# Nanobody substitutions at the helical face of a bacterial carrier domain protein

## The covered surface

The nanobody covered a mostly helical face of its target, a bacterial carrier domain-containing protein. This surface combined a hydrophobic patch with glutamates on either side and a basic edge near the C-terminus.

Target sequence: MATELTPTEKIIRDFLLEEILYDKQLADLGPQDLLLENELMDSISIMQTVAFCEQIFEISIPEEELLPDHFENIRAISQLVERQLADKRASQ

Starting nanobody (VHH): QVQLVESGGGSVQPGESLRLSCQASGRRFDTTTFAWYRQAPGKQRELVARINVAGITNYGDSAWGRFTISRDNTRNTVYLQMTSLNVEDTAVYYCNGDPYPSLRRGDDGEYWGRGTQVTVSS

Predicted structure:
Amino acid sequence: MATELTPTEKIIRDFLLEEILYDKQLADLGPQDLLLENELMDSISIMQTVAFCEQIFEISIPEEELLPDHFENIRAISQLVERQLADKRASQ
Amino acid sequence: QVQLVESGGGSVQPGESLRLSCQASGRRFDTTTFAWYRQAPGKQRELVARINVAGITNYGDSAWGRFTISRDNTRNTVYLQMTSLNVEDTAVYYCNGDPYPSLRRGDDGEYWGRGTQVTVSS
């Protein structure tokens, strides 16, 4: 069943395809496509993705959030980002 | 590769409202932080409002409480809603886009529109 990506998921997917996974010859990534189990990402590419998300969304991702489950797929990364955005808005 | 075109400027009386639009063409709208700057004759360009990809906004001192920046990612457009305008708001208003730089392609740098004139006079 095809589902449209959220705006946050689209930003993350485009970054992954253009900057991280460009050498994997992927045409697209769905929001639930496995990133870690398929060995598409490693600890270095996770940290590059964290740096991107922190910069583009202007959030801080705590080290305790750097768990494998949070980087399993695009939806998981997006959910982590959205939680940090919600926390930032609440602290205003 | 990114072009910004402002519109919606014009002449209004003090106390009136005006909405500026900034149409962005090209890709990377979704990963671009946008801002409105203004420059009155003989003055330095100053920040009016800024909005990032998540919709987080920042306002310059002259705009706070009166102006609202917003973005519509489906229309690739950034807006500046201006209310309670006064003579000191007379300036050329510029749209600015600051895209996240590509790690591979290196196409960095800010993009500027040509500006739209706003004149507030009785």

Numbering runs sequentially along each chain, without an antibody scheme. Structures and binding outcomes alike were computed, and no affinity measurement supports them.

In the starting model, T31 of CDR1 rested on target I11. In CDR2, R50 formed a salt bridge and N52 a hydrogen bond with target E58, while V53 lay against target I11, I56 and F57. Binder A54 and I56 met target L85 and K88, respectively. In CDR3, Y100 covered target F52, Q55 and I56, and S102, L103 and R104 hydrogen-bonded to target E19.

All substitutions refer to the nanobody. Each trial was built on and compared with the working design, the best up to that point, and was carried forward only where stated.

## The loops across the helical face

Trial 1, T33F+I56A+Y100R, was predicted to diminish binding. The variant could not be placed reliably, so its contacts were unknown. It shortened the binder side chain lying on target K88, enlarged one near target E58, and put a charge where tyrosine had covered target F52 and I56. Any of these could have contributed.

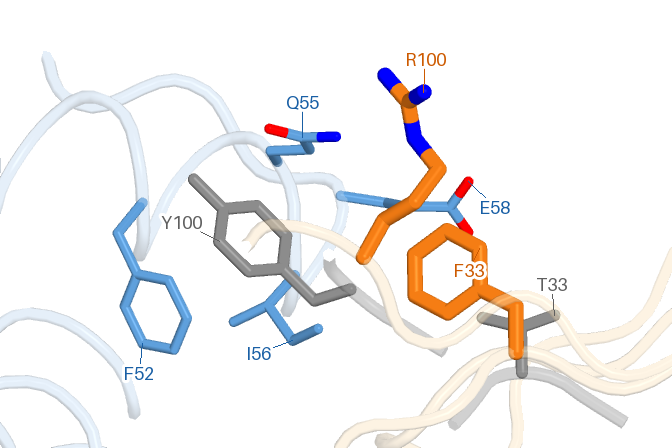
Y100R and T33F near target F52, Q55, I56 and E58, with old side chains gray, new ones orange and target residues blue. Each close-up shows one of several predicted models, with close polar atoms joined by dashes; a bond that most other predictions lack is treated as absent in the text.

In trial 2, N52H+V53F+R104Q came out far behind in the prediction, with no dependable binding geometry. Rings replaced both the asparagine bonded to target E58 and the valine on the hydrophobic patch, possibly crowding CDR2. The arginine beside target E18, E19 and Y22 changed simultaneously.

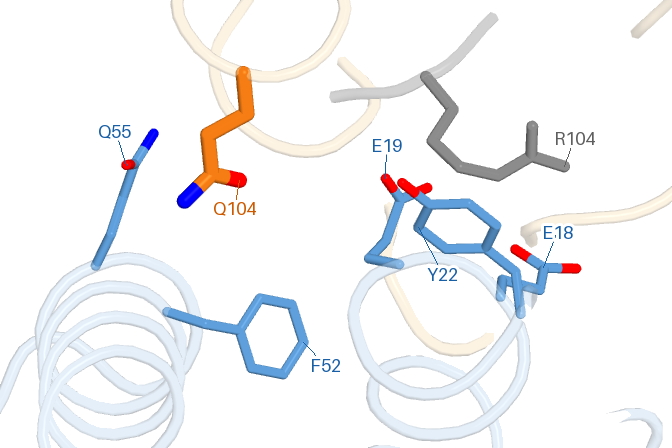
R104Q, laid onto the earlier design's pose, with target E18, E19, Y22, F52 and Q55.

Trial 3 combined R27K+S102D+R105S and gave a predicted loss. Binder S102 had hydrogen-bonded to target E19, whereas aspartate set a negative charge beside that carboxylate. Repulsion was a plausible cause, since positions 27 and 105 hardly engaged the target, but it was not tested separately.

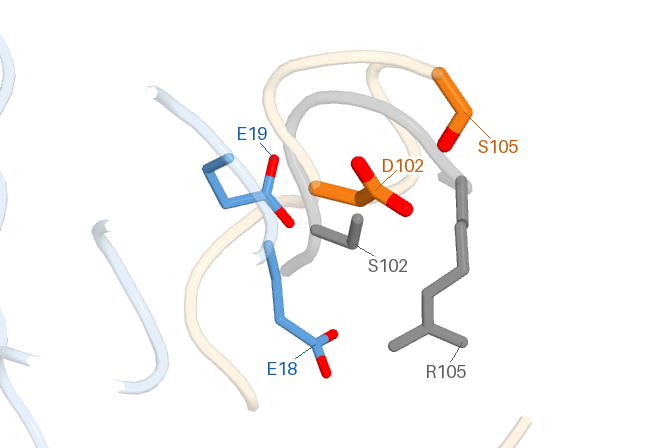
S102D and R105S beside target E18 and E19.

## CDR2 and the neighboring loops

V53Y alone, in trial 4, was expected to hurt binding severely. Valine had nestled against target I11, I56 and F57, while the tyrosine variant yielded no trustworthy placement. Together with the phenylalanine in trial 2, this suggested too little room for an aromatic ring.

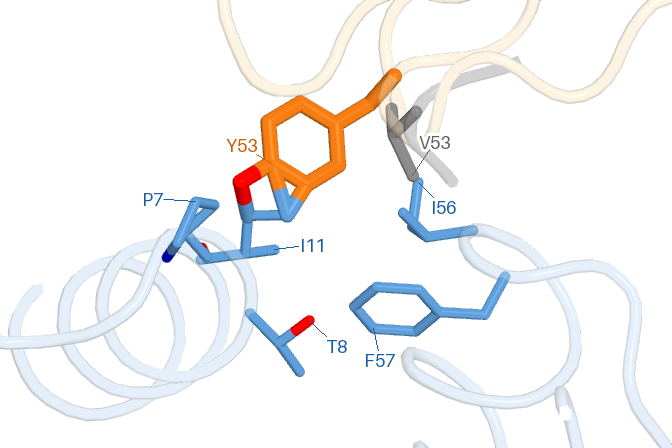
V53Y among target P7, T8, I11, I56 and F57.

Trial 5, A54T, left predicted binding essentially unchanged. Alanine had touched target L85 and made a backbone hydrogen bond to target R89. Threonine leaned on target F57 instead, and binder I56 left target K88 while binder L103 reached target F15. The exchanges apparently balanced.

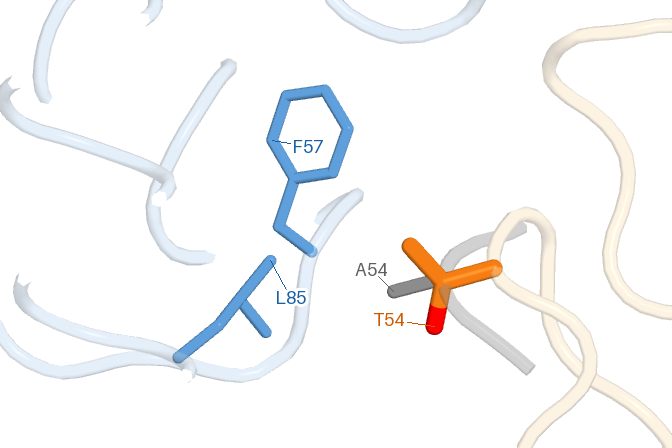
A54T beside target F57 and L85.

A large predicted loss followed R27Y+I56N+R104Y in trial 6. Binder R27 had lacked a stable partner, but binder I56 had rested on target K88 and R104 on target Y22. Without a credible model of the new complex, the cause remained unresolved.

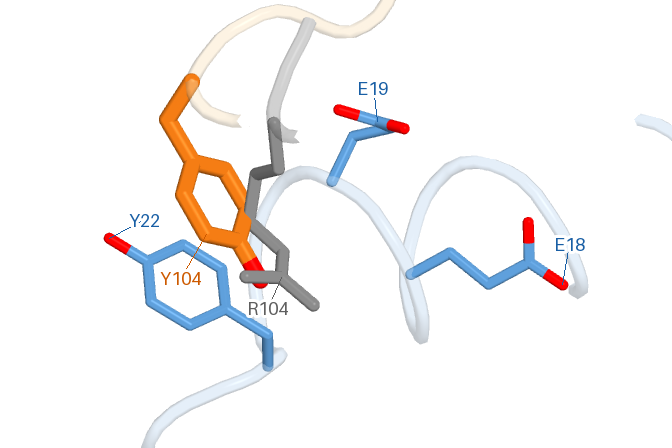
R104Y near target E18, E19 and Y22.

Trial 7, R50Q+N52Y+R104K, was predicted to diminish binding sharply, and its orientation was likewise uncertain. Glutamine could not reproduce the salt bridge from R50 to target E58, and tyrosine displaced the compact amide bonded to the same glutamate. Disrupting this pair probably mattered, although R104K could also have contributed.

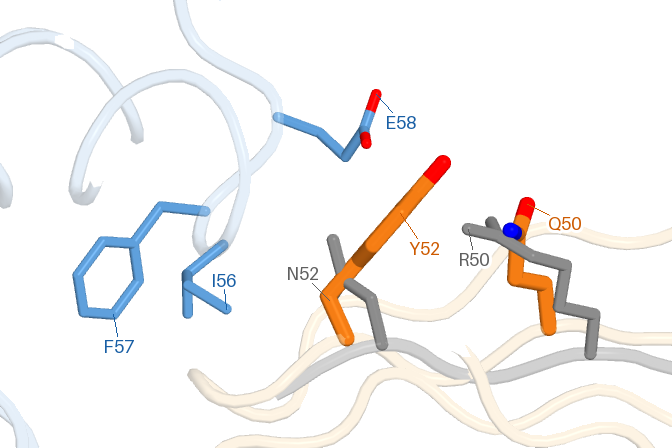
N52Y and R50Q near target I56, F57 and E58.

With A54G+I56S+L103M, trial 8 came out behind in the prediction. The smaller CDR2 residues gave up their contacts with target L85, R89 and K88. Methionine kept the backbone hydrogen bond to target E19 and reached target F15 and Q48, which seemingly did not compensate.

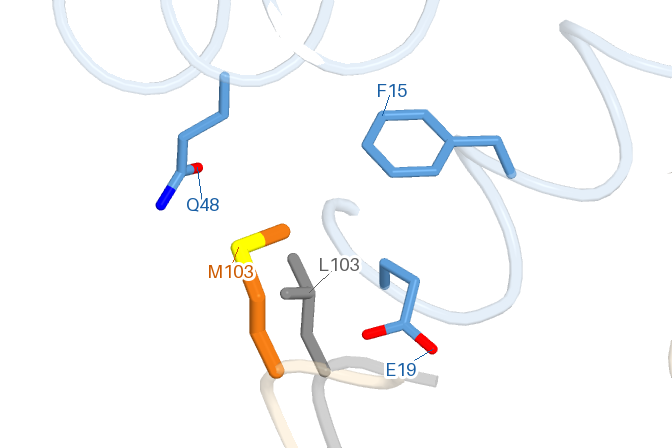
L103M with target F15, E19 and Q48.

## The hydrophobic patch and its flanks

Trial 9 introduced Y100P, which was predicted to boost binding and became the working design. Proline retained tyrosine's contacts with target F52 and I56 but not with Q55, and binder L103 now settled against target F15 and Q48. The small, rigid ring may have shaped CDR3 for a closer fit.

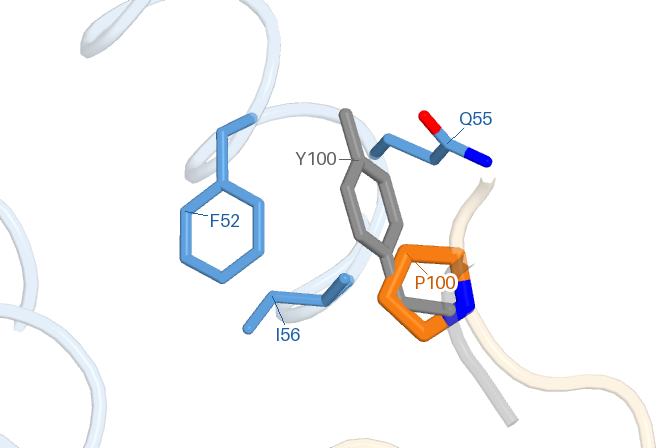
Y100P against target F52, Q55 and I56.

In trial 10, T31I+I56E+L103I produced a large predicted gain and was carried forward, joining Y100P. Where threonine had met only target I11, binder I31 also spanned target F52 and I56, plausibly burying more nonpolar surface. At binder position 56, a marginal isoleucine contact became a salt bridge to target K88, despite the nearby negative charge of target E58. Binder I103 preserved leucine's contacts with target F15, E19 and Q48. The individual contributions were not isolated.

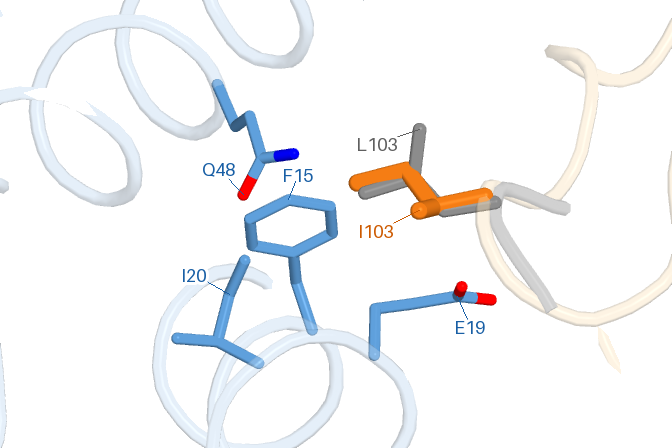
L103I among target F15, E19, I20 and Q48.

Trial 11, E56I+I103V+R105T, fell far behind the working design in the prediction. Restoring isoleucine at binder position 56 removed the salt bridge to target K88. The shorter V103 kept its backbone bond to target E19 but no longer nestled against that residue. Position 105 stayed disengaged, making the other two substitutions likelier causes.

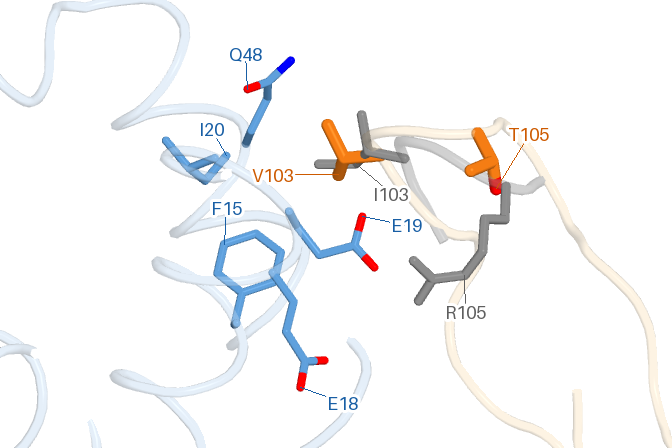
I103V and R105T with target F15, E18, E19, I20 and Q48.

D30S+I31T+T33K, in trial 12, was expected to hurt binding greatly. The nanobody moved on the target, and T31 lay among target D14, F15, E18 and E19, away from isoleucine's former partners. Binder S30 met target D14, and K33 only grazed target Q55. Binder R28 gained a salt bridge to target E19, but R50 and N52 both released target E58. Losing the hydrophobic anchor at position 31 may have encouraged this movement.

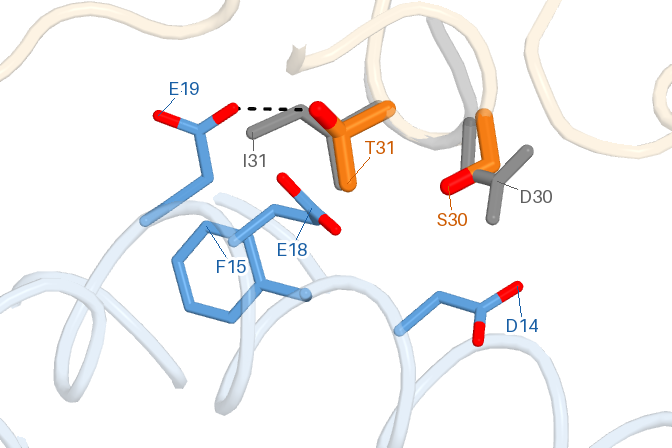
I31T and D30S, with the old binder laid onto the new pose, near target D14, F15, E18 and E19.

## CDR3 and the rim of the interface

Trial 13, R104I, made no appreciable difference to predicted binding. Like arginine, isoleucine lay against target Y22 and hydrogen-bonded through its backbone to target E19, although packing around that glutamate lessened. The positive charge therefore appeared dispensable, despite its acidic surroundings.

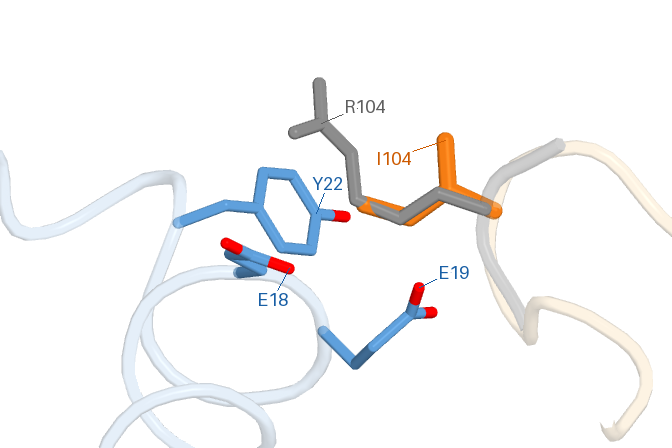
R104I beside target E18, E19 and Y22.

For P100L+S102Y+R104Y, trial 14 returned a large predicted loss. Leucine touched more of the target than proline had, covering F52, Q55 and I56. However, binder positions 102, 103 and 104 all lost their hydrogen bonds to target E19, and both tyrosines only skimmed the surface. The bulkier, proline-free sequence may have unseated this stretch of CDR3.

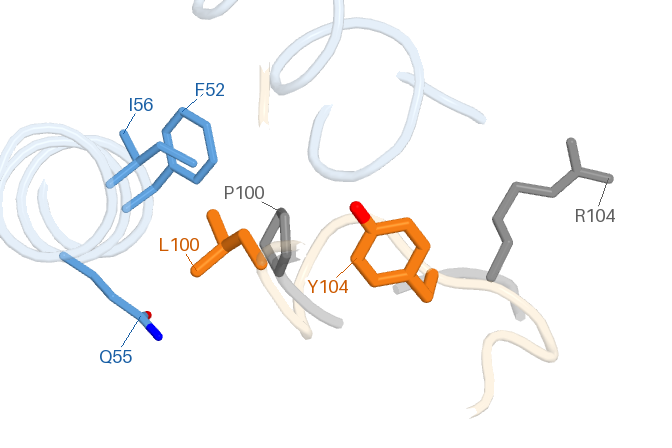
R104Y and P100L, with the old binder laid onto the new pose, and target F52, Q55 and I56.

R27N, in trial 15, came out level in the prediction. Arginine had only brushed target E18, and asparagine found no lasting partner, consistent with a peripheral position that contributed little.

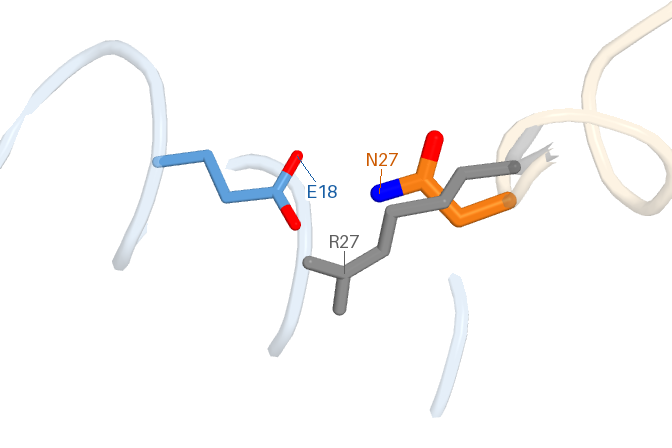
R27N with target E18.

Trial 16, A54M+P101L+R104K, was predicted to diminish binding substantially, and no reliable complex emerged. Methionine might have crowded the site beside target L85, where alanine and threonine had been tolerated. Binder P101 had scarcely reached target Q55, while R104 had lain against target E19 and Y22. The contacts could not distinguish among the substitutions.

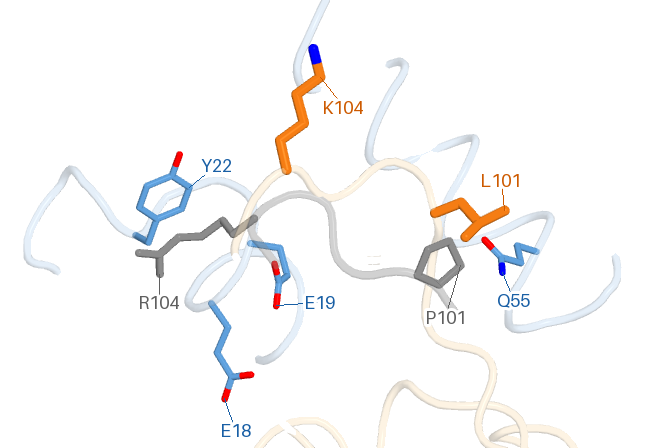
R104K and P101L near target E18, E19, Y22 and Q55.

In trial 17, I31S+E56I+R104S came out well behind in the prediction, a large loss. Serine at position 31 kept only a faint contact with target I11, and binder I56 rested on target K88 without a salt bridge. S104 retained the backbone bond to target E19 but left target Y22, while binder I103 lost its packing. Several supports thus seemed to weaken together.

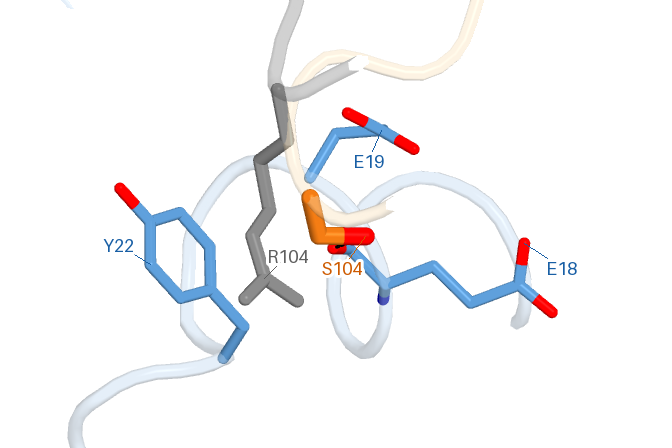
R104S beside target E18, E19 and Y22.

Trial 18, E56D, was expected neither to help nor to hurt. The shorter aspartate kept the salt bridge to target K88 and added one to target R89, which also hydrogen-bonded to the backbone of binder A54. These additions brought no clear benefit, suggesting that charge mattered more than length between the two acids.

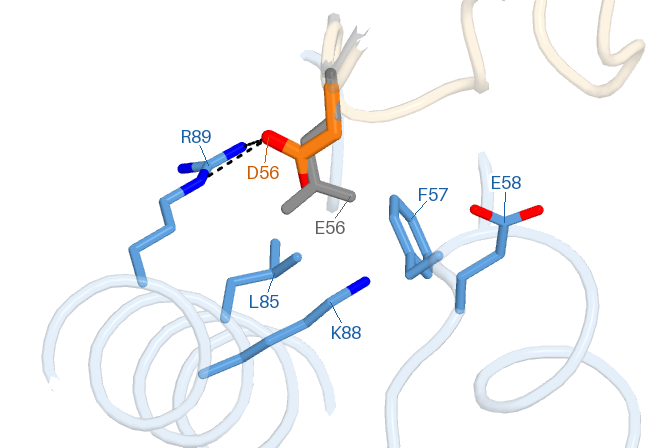
E56D with target F57, E58, L85, K88 and R89.

With P101Y, trial 19 left the prediction about where it stood. Both proline and tyrosine made only glancing contact with target Q55, so the larger ring apparently added no useful packing.

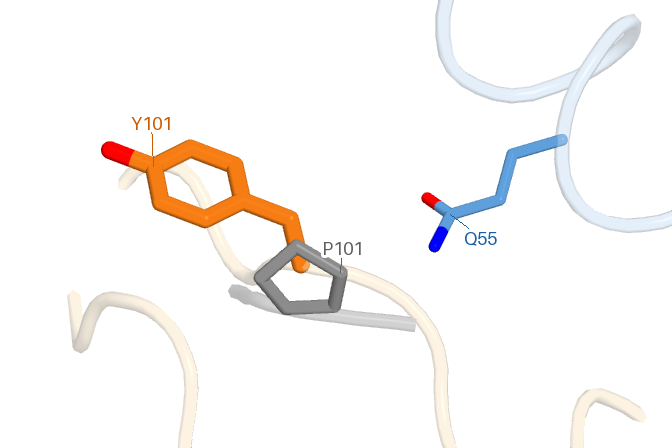
P101Y near target Q55.

## The complex and the preferences of its surface

The best design overall came from trial 10 and carried T31I+I56E+Y100P+L103I. It came out far ahead of the starting nanobody in the prediction, with a confidently modelled interface.

Final sequence: QVQLVESGGGSVQPGESLRLSCQASGRRFDITTFAWYRQAPGKQRELVARINVAGETNYGDSAWGRFTISRDNTRNTVYLQMTSLNVEDTAVYYCNGDPPPSIRRGDDGEYWGRGTQVTVSS

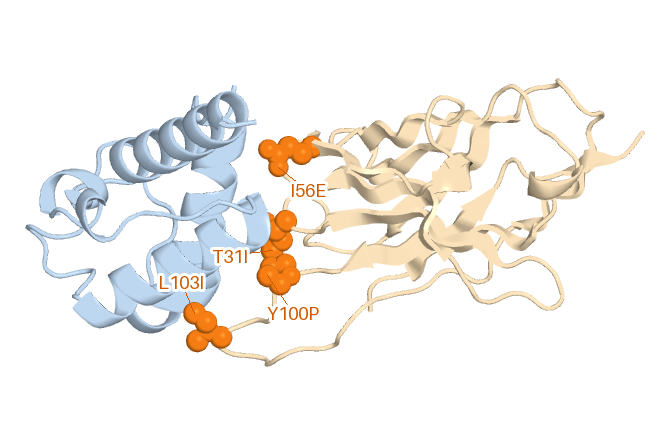
The whole final complex, with the target pale blue, the binder pale orange and side chains differing from the start as orange spheres.

The predictions favored compact nonpolar side chains over the target's hydrophobic patch. Binder I31 covered target I11, F52 and I56, V53 met target I56 and F57, P100 met target I56, and I103 reached target F15 and Q48. A small residue at binder position 54 suited the site near target L85 and F57.

Around the patch, they favored complementary polar groups: binder R50 and N52 for target E58, and glutamate or aspartate at binder position 56 for target K88. Target E19 was held by binder S102 and the backbone of positions 103 and 104, with either arginine or isoleucine at 104 lying against target Y22. Binder positions 27 and 101 tolerated the single substitutions tested.

The clearest thing to avoid, according to the predictions, was an aromatic ring at binder position 53. Combined substitutions also argued, less directly, against small polar residues at 31, an acid or a bulky ring at 102, removing the acid at 56, and disturbing the pair that held target E58.